The target is the sulfurtransferase TusA: MSEYTLDCLGEACPVPLMKTEKELEKLNVGDLLIVSIDHSCAMKNVPEWARAQGHNVEIEEVDDGEWEVVIEKTK

The starting binder is an antibody Fv: VH: QVQLQESGPGLVKPSQTLSLTCSFSGFSLDYFLTSVGWIRQPSGKGLEWLAHIYRHDDKFYNPSLKSRLTISKDTSKNQVSLKITSVTAADTAVYFCARFNILKGSIDSWGQGTLVTVSS VL: DIQMTQSTSSLSASVGDRVTITCRASQSIDRRLNWYQQKPGKAVKLLIYWAKKLKSGVPSRFSGSGSGTDYTLTISSLQQEDFATYFCQQDSVSSWTFGQGTKLEIK

Folding the sequences together gives this model.
């Protein structure tokens, strides 16, 4: 189990989702990807996509208008 | 209500193995955002992280002590255990069990601690 | 490895004072910093996570600030129950690194 970070601050859809998909593909099952997001579209789309892939996902607002999405790769 | 309680031997002789058990309630270790681990504090000194464990047996150890530490869990009993081999007087400390939450990035619940003294 | 330094080991203050405790990381930790309160014979208590977010149930006189390598915990009007030792901590999935602690004592 390893933790990886992906900085998507300042990036609008679809860039955060595209980067998340690409980074998650490189990881092993059980690894965590933590995605930093400050765009409202991506804050919705990234967790929705990751859950649809069957991963475990939670999101936390860490500052005003800034979120972290925690994704556990399950497959 | 989240609670953690440490159980330990109180007194251990040098060169022996120190065994600790954390029993907890109000949460399950079978959740991907949660780990349970051990932190110690020698008298009058700071906090030193020892080890923590996640639900899929992913284990993390303080590198300076790694060769002497073994962490394990029993999820059905809500228990996490720590062993420290070849103890010396430097291992005399209060030992805390604690819960880490990945989403908050913090240790949000601590046990009261149990004193372990290493003495001949 | 990241090291956390609390340069002040002991600080004396009076009830009602504004108190600031500092913590420095050996490299930028991007606000992944927590503050804990420890009193003798009590469980350690989380006060602040993510540099400035107040844990539920913690009095509003506590606040956190900082970025990069430099972080502070502030108590705006010190109360009798606030005399304790305060630790900063940098977190990650793989390790938990504490500062040495700052003991806040009554004048």
């Amino acid at each position: 189990m390893s933790e990886y970070t992906l900085d998507c601050l300042g990036e609008a859809c679809p860039v955060p989702l595209m980067k998340t998909e690409k980074e998650l593909e490189k990881l092993n099952v059980g690894d965590l990807l933590i995605v930093s997001i400050d765009h409202s579209c991506a804050m919705k789309n990234v967790p929705e996509w990751a859950r649809a892939q069957g991963h475990n996902v939670e999101i936390e607002e860490v500052d005003d208008g800034e979120w972290e999405v925690v994704i556990e790769k399950t497959k | 209500q989240v609670q953690l309680q440490e159980s330990g031997p109180g007194l251990v002789k040098p060169s022996q193995t120190l065994s600790l058990t954390c029993s907890f309630s109000g949460f399950s270790l079978d959740y991907f955002l949660t780990s349970v681990g051990w932190i110690r504090q020698p008298s009058g000194k700071g906090l030193e992280w020892l080890a923590h464990i996640y639900r899929h047996d992913d284990k993390f150890y303080n590198p300076s002590l790694k060769s002497r530490l073994t962490i394990s869990k029993d999820t059905s009993k809500n228990q996490v255990s720590l062993k420290i081999t070849s103890v010396t007087a430097a291992d005399t400390a209060v030992y805390f069990c604690a819960r880490f939450n990945i989403l908050k990035g913090s240790i949000d619940s601590w046990g009261q601690g149990t004193l372990v003294t290493v003495s001949s | 490895d990241i090291q956390m330094t609390q340069s002040t080991s002991s600080l004396s203050a009076s009830v009602g004072d504004r108190v600031t405790i500092t913590c420095r990381a050996s490299q930028s930790i991007d606000r992944r910093l927590n503050w804990y309160q420890q009193k003798p014979g009590k469980a350690v208590k989380l006060l602040i996570y993510w540099a400035k977010k107040l844990k539920s149930g913690v009095p509003s006189r506590f606040s956190g600030s900082g970025s990069g390598t430099d972080y502070t915990l502030t108590i705006s009007s010190l109360q009798q129950e606030d005399f304790a030792t305060y630790f900063c901590q940098q977190d990650s999935v793989s390790s938990w690194t504490f500062g040495q602690g700052t003991k806040l004592e009554i004048k």

The site is a strongly acidic face of the TusA β-sheet, together with the N-terminal Met1. Target Glu3, Glu58, Glu60, Asp63, Glu66, Glu68 and Glu72 lie around a hydrophobic patch of Leu32, Ile34, Val62 and Val70. Binder residues are labelled heavy or light and numbered sequentially along each chain. All structures and binding outcomes are computed, and none is measured. Each variant is built on and compared with the reference, the best design so far.

With heavy Leu33 to Phe, heavy Arg55 to Gly, heavy Asp58 to Asn and light Ser92 to Asp installed, the Fv is predicted to be a far inferior binder. In the reference, heavy Leu33 rests on target Glu58 and Val70, heavy Arg55 pairs with Glu72, and heavy Asp58 hydrogen-bonds to the Met1 backbone. Light Ser92 grazes target Glu3, which might repel an aspartate. The variant cannot be placed reliably on the target, and no single substitution can be blamed.

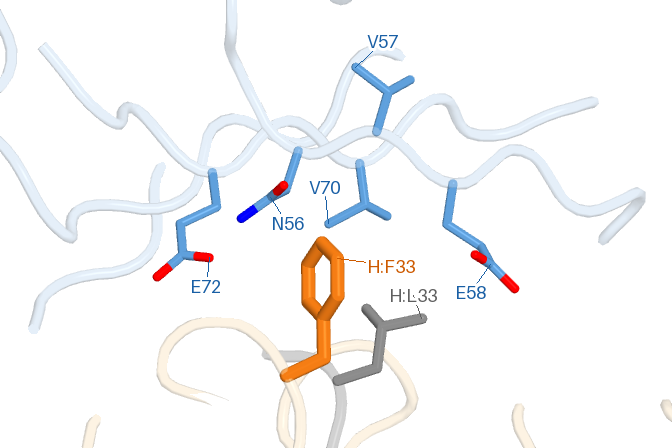
Heavy Leu33 (gray) to Phe (orange), with target Glu58, Val70 and nearby residues in blue. Dashes in these pictures mark polar contacts in a single prediction; the text counts only contacts that most of the models share.

In CDR-H1, heavy Phe32 to Leu greatly weakens predicted binding to the target. The phenylalanine lies across target Asn56, Val57, Glu58 and Glu72. Leucine gives no dependable complex, perhaps because a smaller, branched side chain cannot cover these strands as a flat ring does.

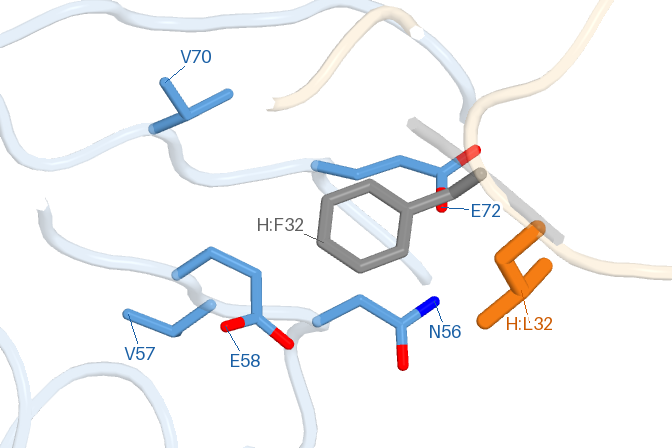
Heavy Phe32 to Leu, beside target Asn56, Val57, Glu58 and Glu72.

Predicted binding strength for the heavy Leu103 to Ile variant seems level with the reference. Both isomers lie along target Glu58, Ile59 and Glu60. Isoleucine also reaches target Val70, without evident benefit, and leucine is retained.

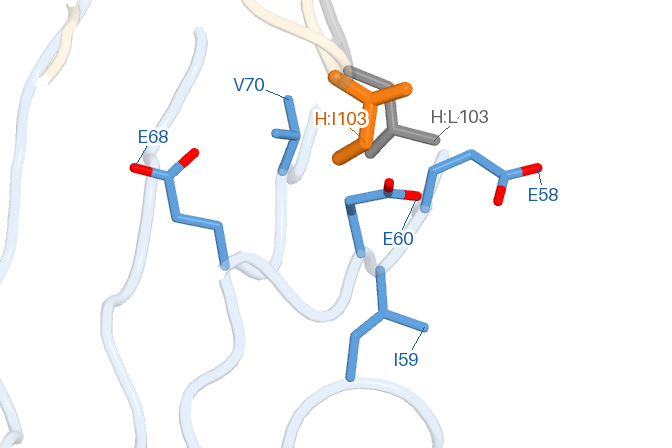
Heavy Leu103 to Ile, with target Glu58, Ile59, Glu60 and Val70.

Here the combination of heavy Phe32 to Trp, heavy Leu33 to Gly, heavy Ile107 to Leu and light Ser92 to Thr lowers predicted binding. Heavy Ile107 has no steady target contact and light Ser92 only a marginal one, so suspicion falls on CDR-H1. Tryptophan may fit poorly over target Asn56 to Glu58, and glycine has no side chain to lay against Val70. The variant's orientation is too uncertain to confirm either idea.

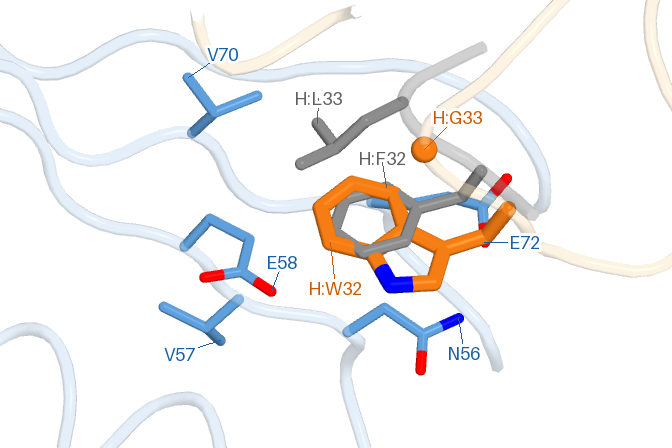
Heavy Phe32 to Trp and Leu33 to Gly, near target Asn56, Glu58 and Val70.

If the binder is given light Trp50 to Asn and light Lys53 to Ser, it is expected to bind the target far worse. Light Trp50 covers target Val62 and Glu68 and hydrogen-bonds to the Val62 backbone. Light Lys53 forms a salt bridge with target Glu60, hydrogen-bonds to the Glu61 backbone and leans on Val62. No reliable binding mode emerges for the variant, whose short, neutral side chains probably give up both buried surface and charge complementarity.

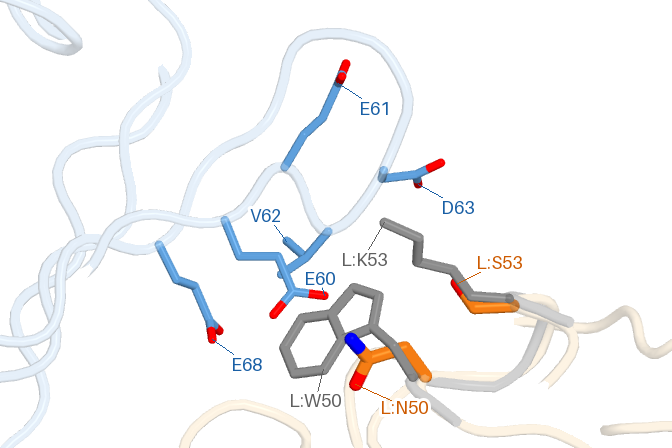
Light Trp50 to Asn and Lys53 to Ser, with target Glu60, Glu61, Val62 and Glu68.

With light Trp50 to Tyr and light Ser92 to Thr, modelled binding comes out stronger than for the reference. Tyrosine keeps a ring against target Val62 but trades the backbone hydrogen bond for one to Glu68, whose carboxylate suits a phenolic hydroxyl. Light Thr92, like serine, only brushes target Glu3, and heavy Phe60 loses contact with target Met1. The new hydrogen bond is a plausible source of the gain, though neither substitution is tested alone. This variant replaces the starting design as the reference.

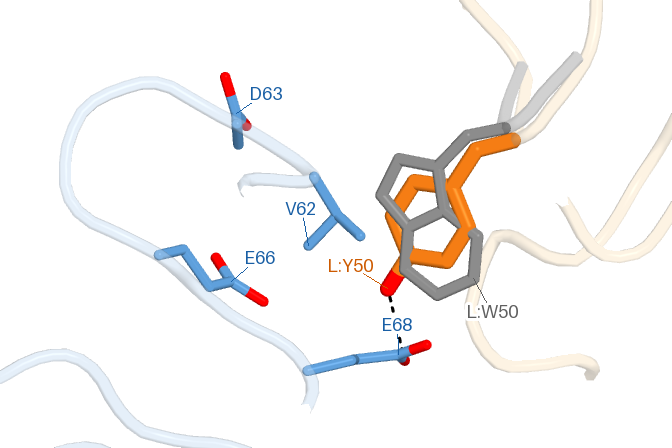
Light Trp50 to Tyr, beside target Val62 and Glu68.

With heavy Lys104 to Asn installed, the Fv is a far inferior binder in the prediction. Lysine lies against target Glu60 and forms a salt bridge with it, whereas the shorter, neutral asparagine scarcely reaches it. Among other shifts, neighbouring heavy Leu103 leaves target Glu58 and Ile59 for Val70. Losing the positive charge may both reduce attraction to the acidic surface and unsettle CDR-H3.

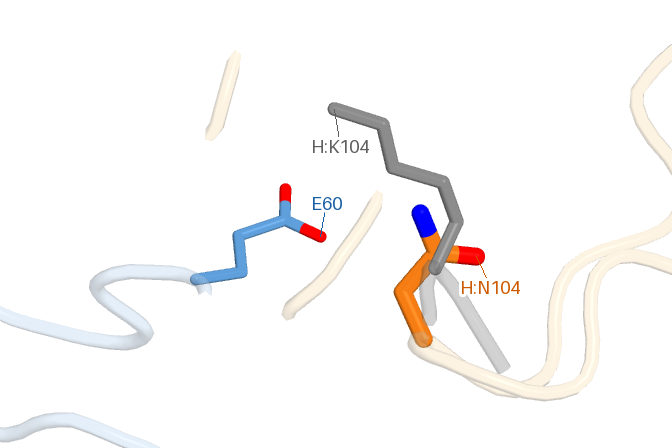
Heavy Lys104 to Asn, with target Glu60.

In CDR-H2, heavy Arg55 to Asn sharply weakens computed binding. Arginine forms a salt bridge with target Glu72, and asparagine has neither the length nor the charge to reproduce it. The variant has no trustworthy docked structure, but the result suggests that this ion pair helps anchor the heavy chain.

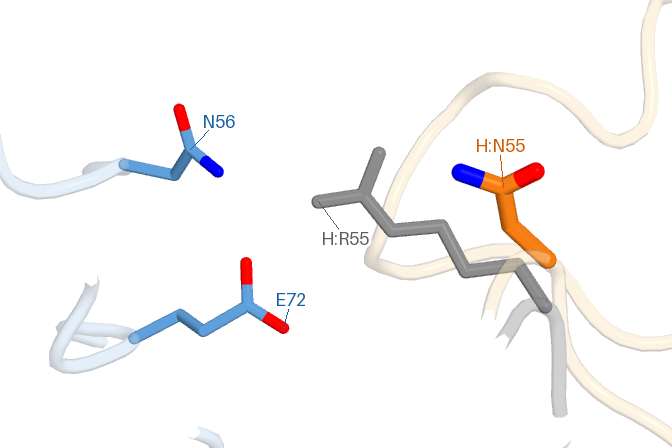
Heavy Arg55 to Asn, near target Asn56 and Glu72.

For the variant combining heavy Gly105 to Arg, light Asp30 to Ser, light Arg32 to Lys and light Tyr50 to Trp, predicted binding strength seems higher than for the reference. Heavy Arg105 forms a salt bridge with target Glu3, where glycine has no steady partner. Light position 30 makes no lasting contact before or after, although removing a negative charge may help near so acidic a target.

Other contacts diminish. Light Lys32 only grazes target Glu68, with which the arginine pairs. The restored light Trp50 covers target Val62 and Glu68 without tyrosine's hydrogen bond, and heavy Tyr31 loses its bond to target Glu58, while heavy Phe60 regains Met1. The new salt bridge may outweigh the losses, but this variant alone cannot apportion credit. All four substitutions pass into the reference.

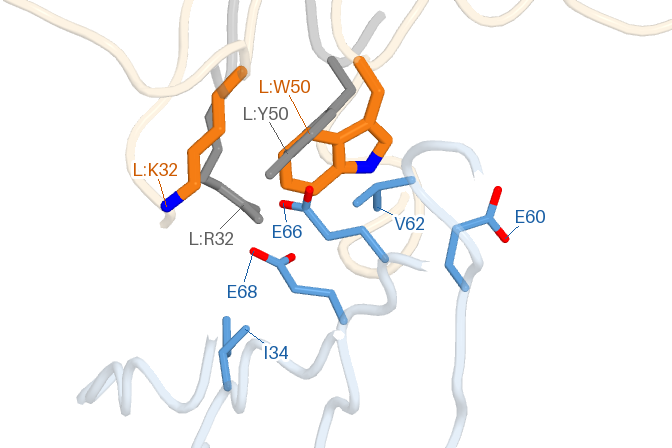
Light Tyr50 to Trp and Arg32 to Lys, with target Val62, Glu66 and Glu68.

Here heavy Ile102 to Leu raises predicted binding. Both isomers sit on target Leu32 and Val70, so the local contacts do not explain the gain. Moving the branch away from the backbone may let the side chain settle better into the hydrophobic patch, and heavy Tyr31 recovers its hydrogen bond to target Glu58. Leucine is carried forward.

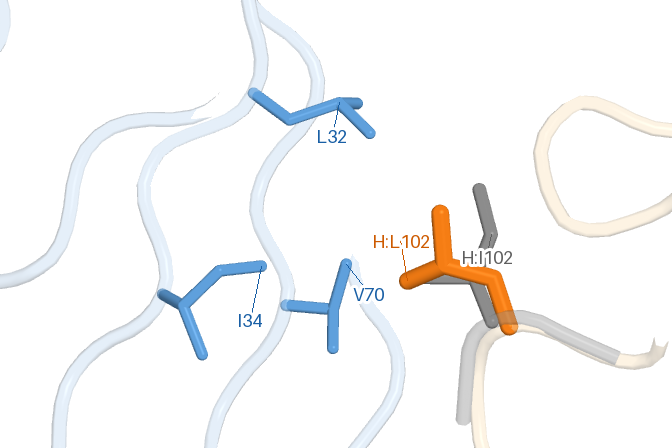
Heavy Ile102 to Leu, against target Leu32, Ile34 and Val70.

Given heavy Asp58 to Leu, the Fv is expected to bind the target worse. Leucine touches target Met1, Ser2 and Leu32 but cannot make aspartate's hydrogen bond to the Met1 backbone. Heavy Tyr54 and Phe60 also release target Met1, and heavy Tyr31 loses its bond to Glu58. Gains elsewhere, including a salt bridge from heavy Arg105 to target Glu68, apparently do not compensate for the disturbed polar hold on the N-terminus.

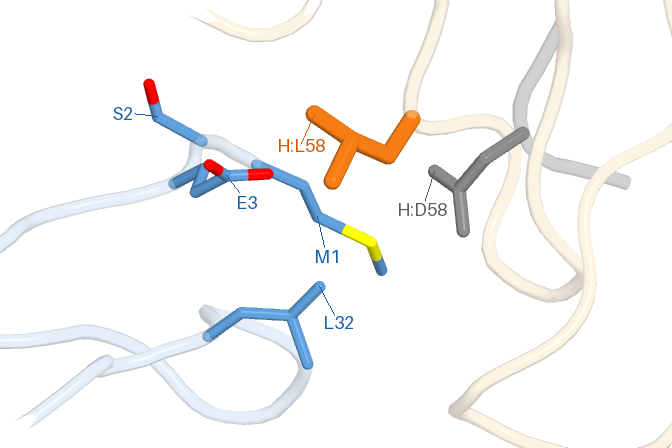
Heavy Asp58 to Leu, with target Met1, Ser2 and Leu32.

With heavy Arg105 to Asn, computed binding comes out much weaker than for the reference. The salt bridge to target Glu3 disappears, asparagine finds no stable partner, and heavy Leu102 slips off target Leu32. This single substitution supports the view that the arginine contributes to the earlier gain.

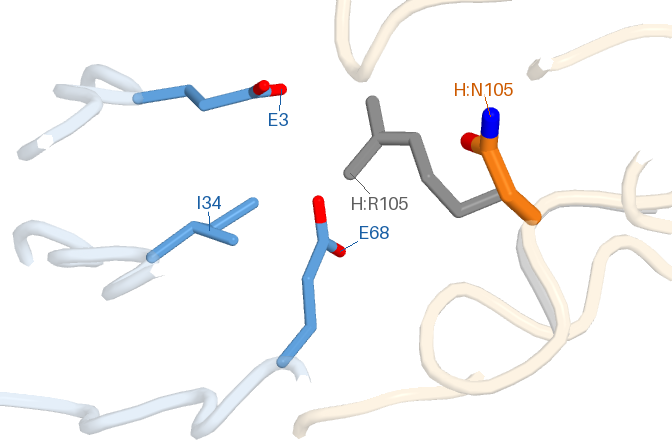
Heavy Arg105 to Asn, near target Glu3, Ile34 and Glu68.

With heavy Leu102 to Ile and heavy Leu103 to Val installed, the Fv is predicted to be a much poorer binder. Heavy Ile102 keeps target Val70 but loses Leu32, while heavy Val103 still lies along target Glu58, Ile59 and Glu60. Undoing the favourable leucine at heavy 102 probably explains part of the drop, and the shorter valine may fit less snugly despite keeping the same partners.

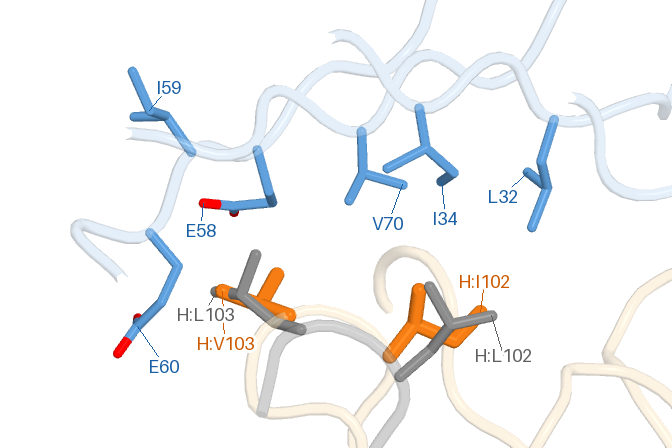
Heavy Leu102 to Ile and Leu103 to Val, with target Leu32, Glu58, Ile59, Glu60 and Val70.

In CDR-H3, heavy Lys104 to Arg leaves predicted binding essentially as it is. In this reference the lysine only skims target Glu60, as does arginine. Heavy Leu102 loses its packing against target Val70, and light Val93 against Glu3, without apparent cost. Taken with the asparagine variant, this suggests that positive charge at heavy 104 matters more than exact shape. Lysine stays.

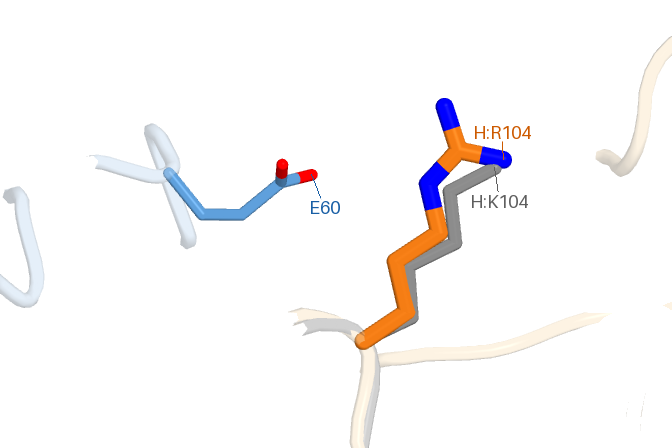
Heavy Lys104 to Arg, beside target Glu60.

For the variant with heavy Leu102 to Ile, heavy Ile107 to Leu, light Lys32 to Arg and light Lys55 to Gln, modelled binding strength seems lower than for the reference. Either basic residue at light 32 now pairs with target Glu68, and neither heavy 107 nor light 55 engages the target steadily. Heavy Ile102, however, loses target Val70 and hardly reaches Leu32. This is the likeliest cause, although the charge removed at light 55 could also matter.

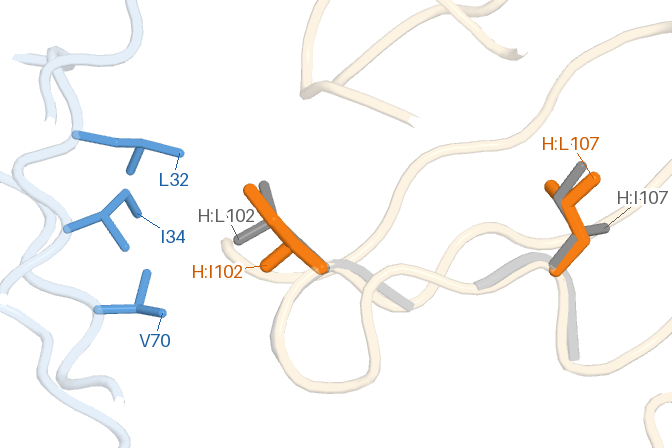
Heavy Leu102 to Ile and Ile107 to Leu, with target Leu32, Ile34 and Val70.

The best design overall is the reference established by heavy Ile102 to Leu. It also carries heavy Gly105 to Arg and light Asp30 to Ser, Arg32 to Lys and Ser92 to Thr. It is predicted to bind far better than the starting Fv, with moderate confidence in the modelled interface.

Its sequence is: VH: QVQLQESGPGLVKPSQTLSLTCSFSGFSLDYFLTSVGWIRQPSGKGLEWLAHIYRHDDKFYNPSLKSRLTISKDTSKNQVSLKITSVTAADTAVYFCARFNLLKRSIDSWGQGTLVTVSS VL: DIQMTQSTSSLSASVGDRVTITCRASQSISRKLNWYQQKPGKAVKLLIYWAKKLKSGVPSRFSGSGSGTDYTLTISSLQQEDFATYFCQQDTVSSWTFGQGTKLEIK

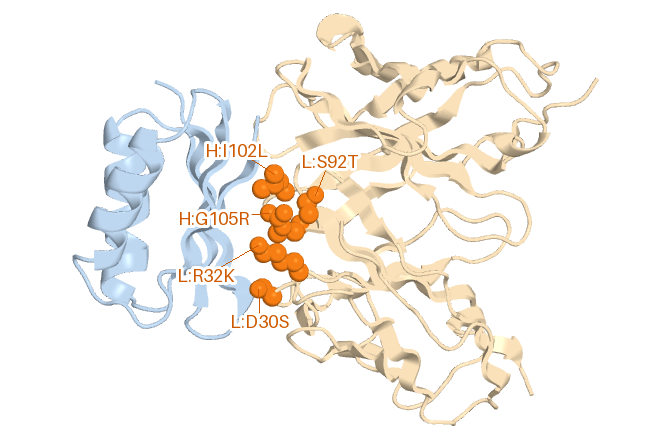
The final complex, with TusA in pale blue, the binder in pale orange and side chains that differ from the start as orange spheres.

Against TusA, the predictions favor positive charges arranged around a closely fitted hydrophobic centre. Heavy Arg55 and Arg105 pair with target Glu72 and Glu3, and heavy 104 takes lysine or arginine near Glu60. Light Arg31, Lys32, Lys52 and Lys53 meet the acidic stretch from target Glu60 to Glu68. For packing, the predictions prefer phenylalanine at heavy 32, leucine at heavy 102 over target Leu32 and Val70, leucine or isoleucine at heavy 103, and probably an aromatic ring at light 50 over target Val62. Heavy Asp58 supplies a hydrogen bond to the target's N-terminal backbone. The changes to avoid are short, neutral replacements for the basic residues, leucine at heavy 32 or 58, and isoleucine at heavy 102.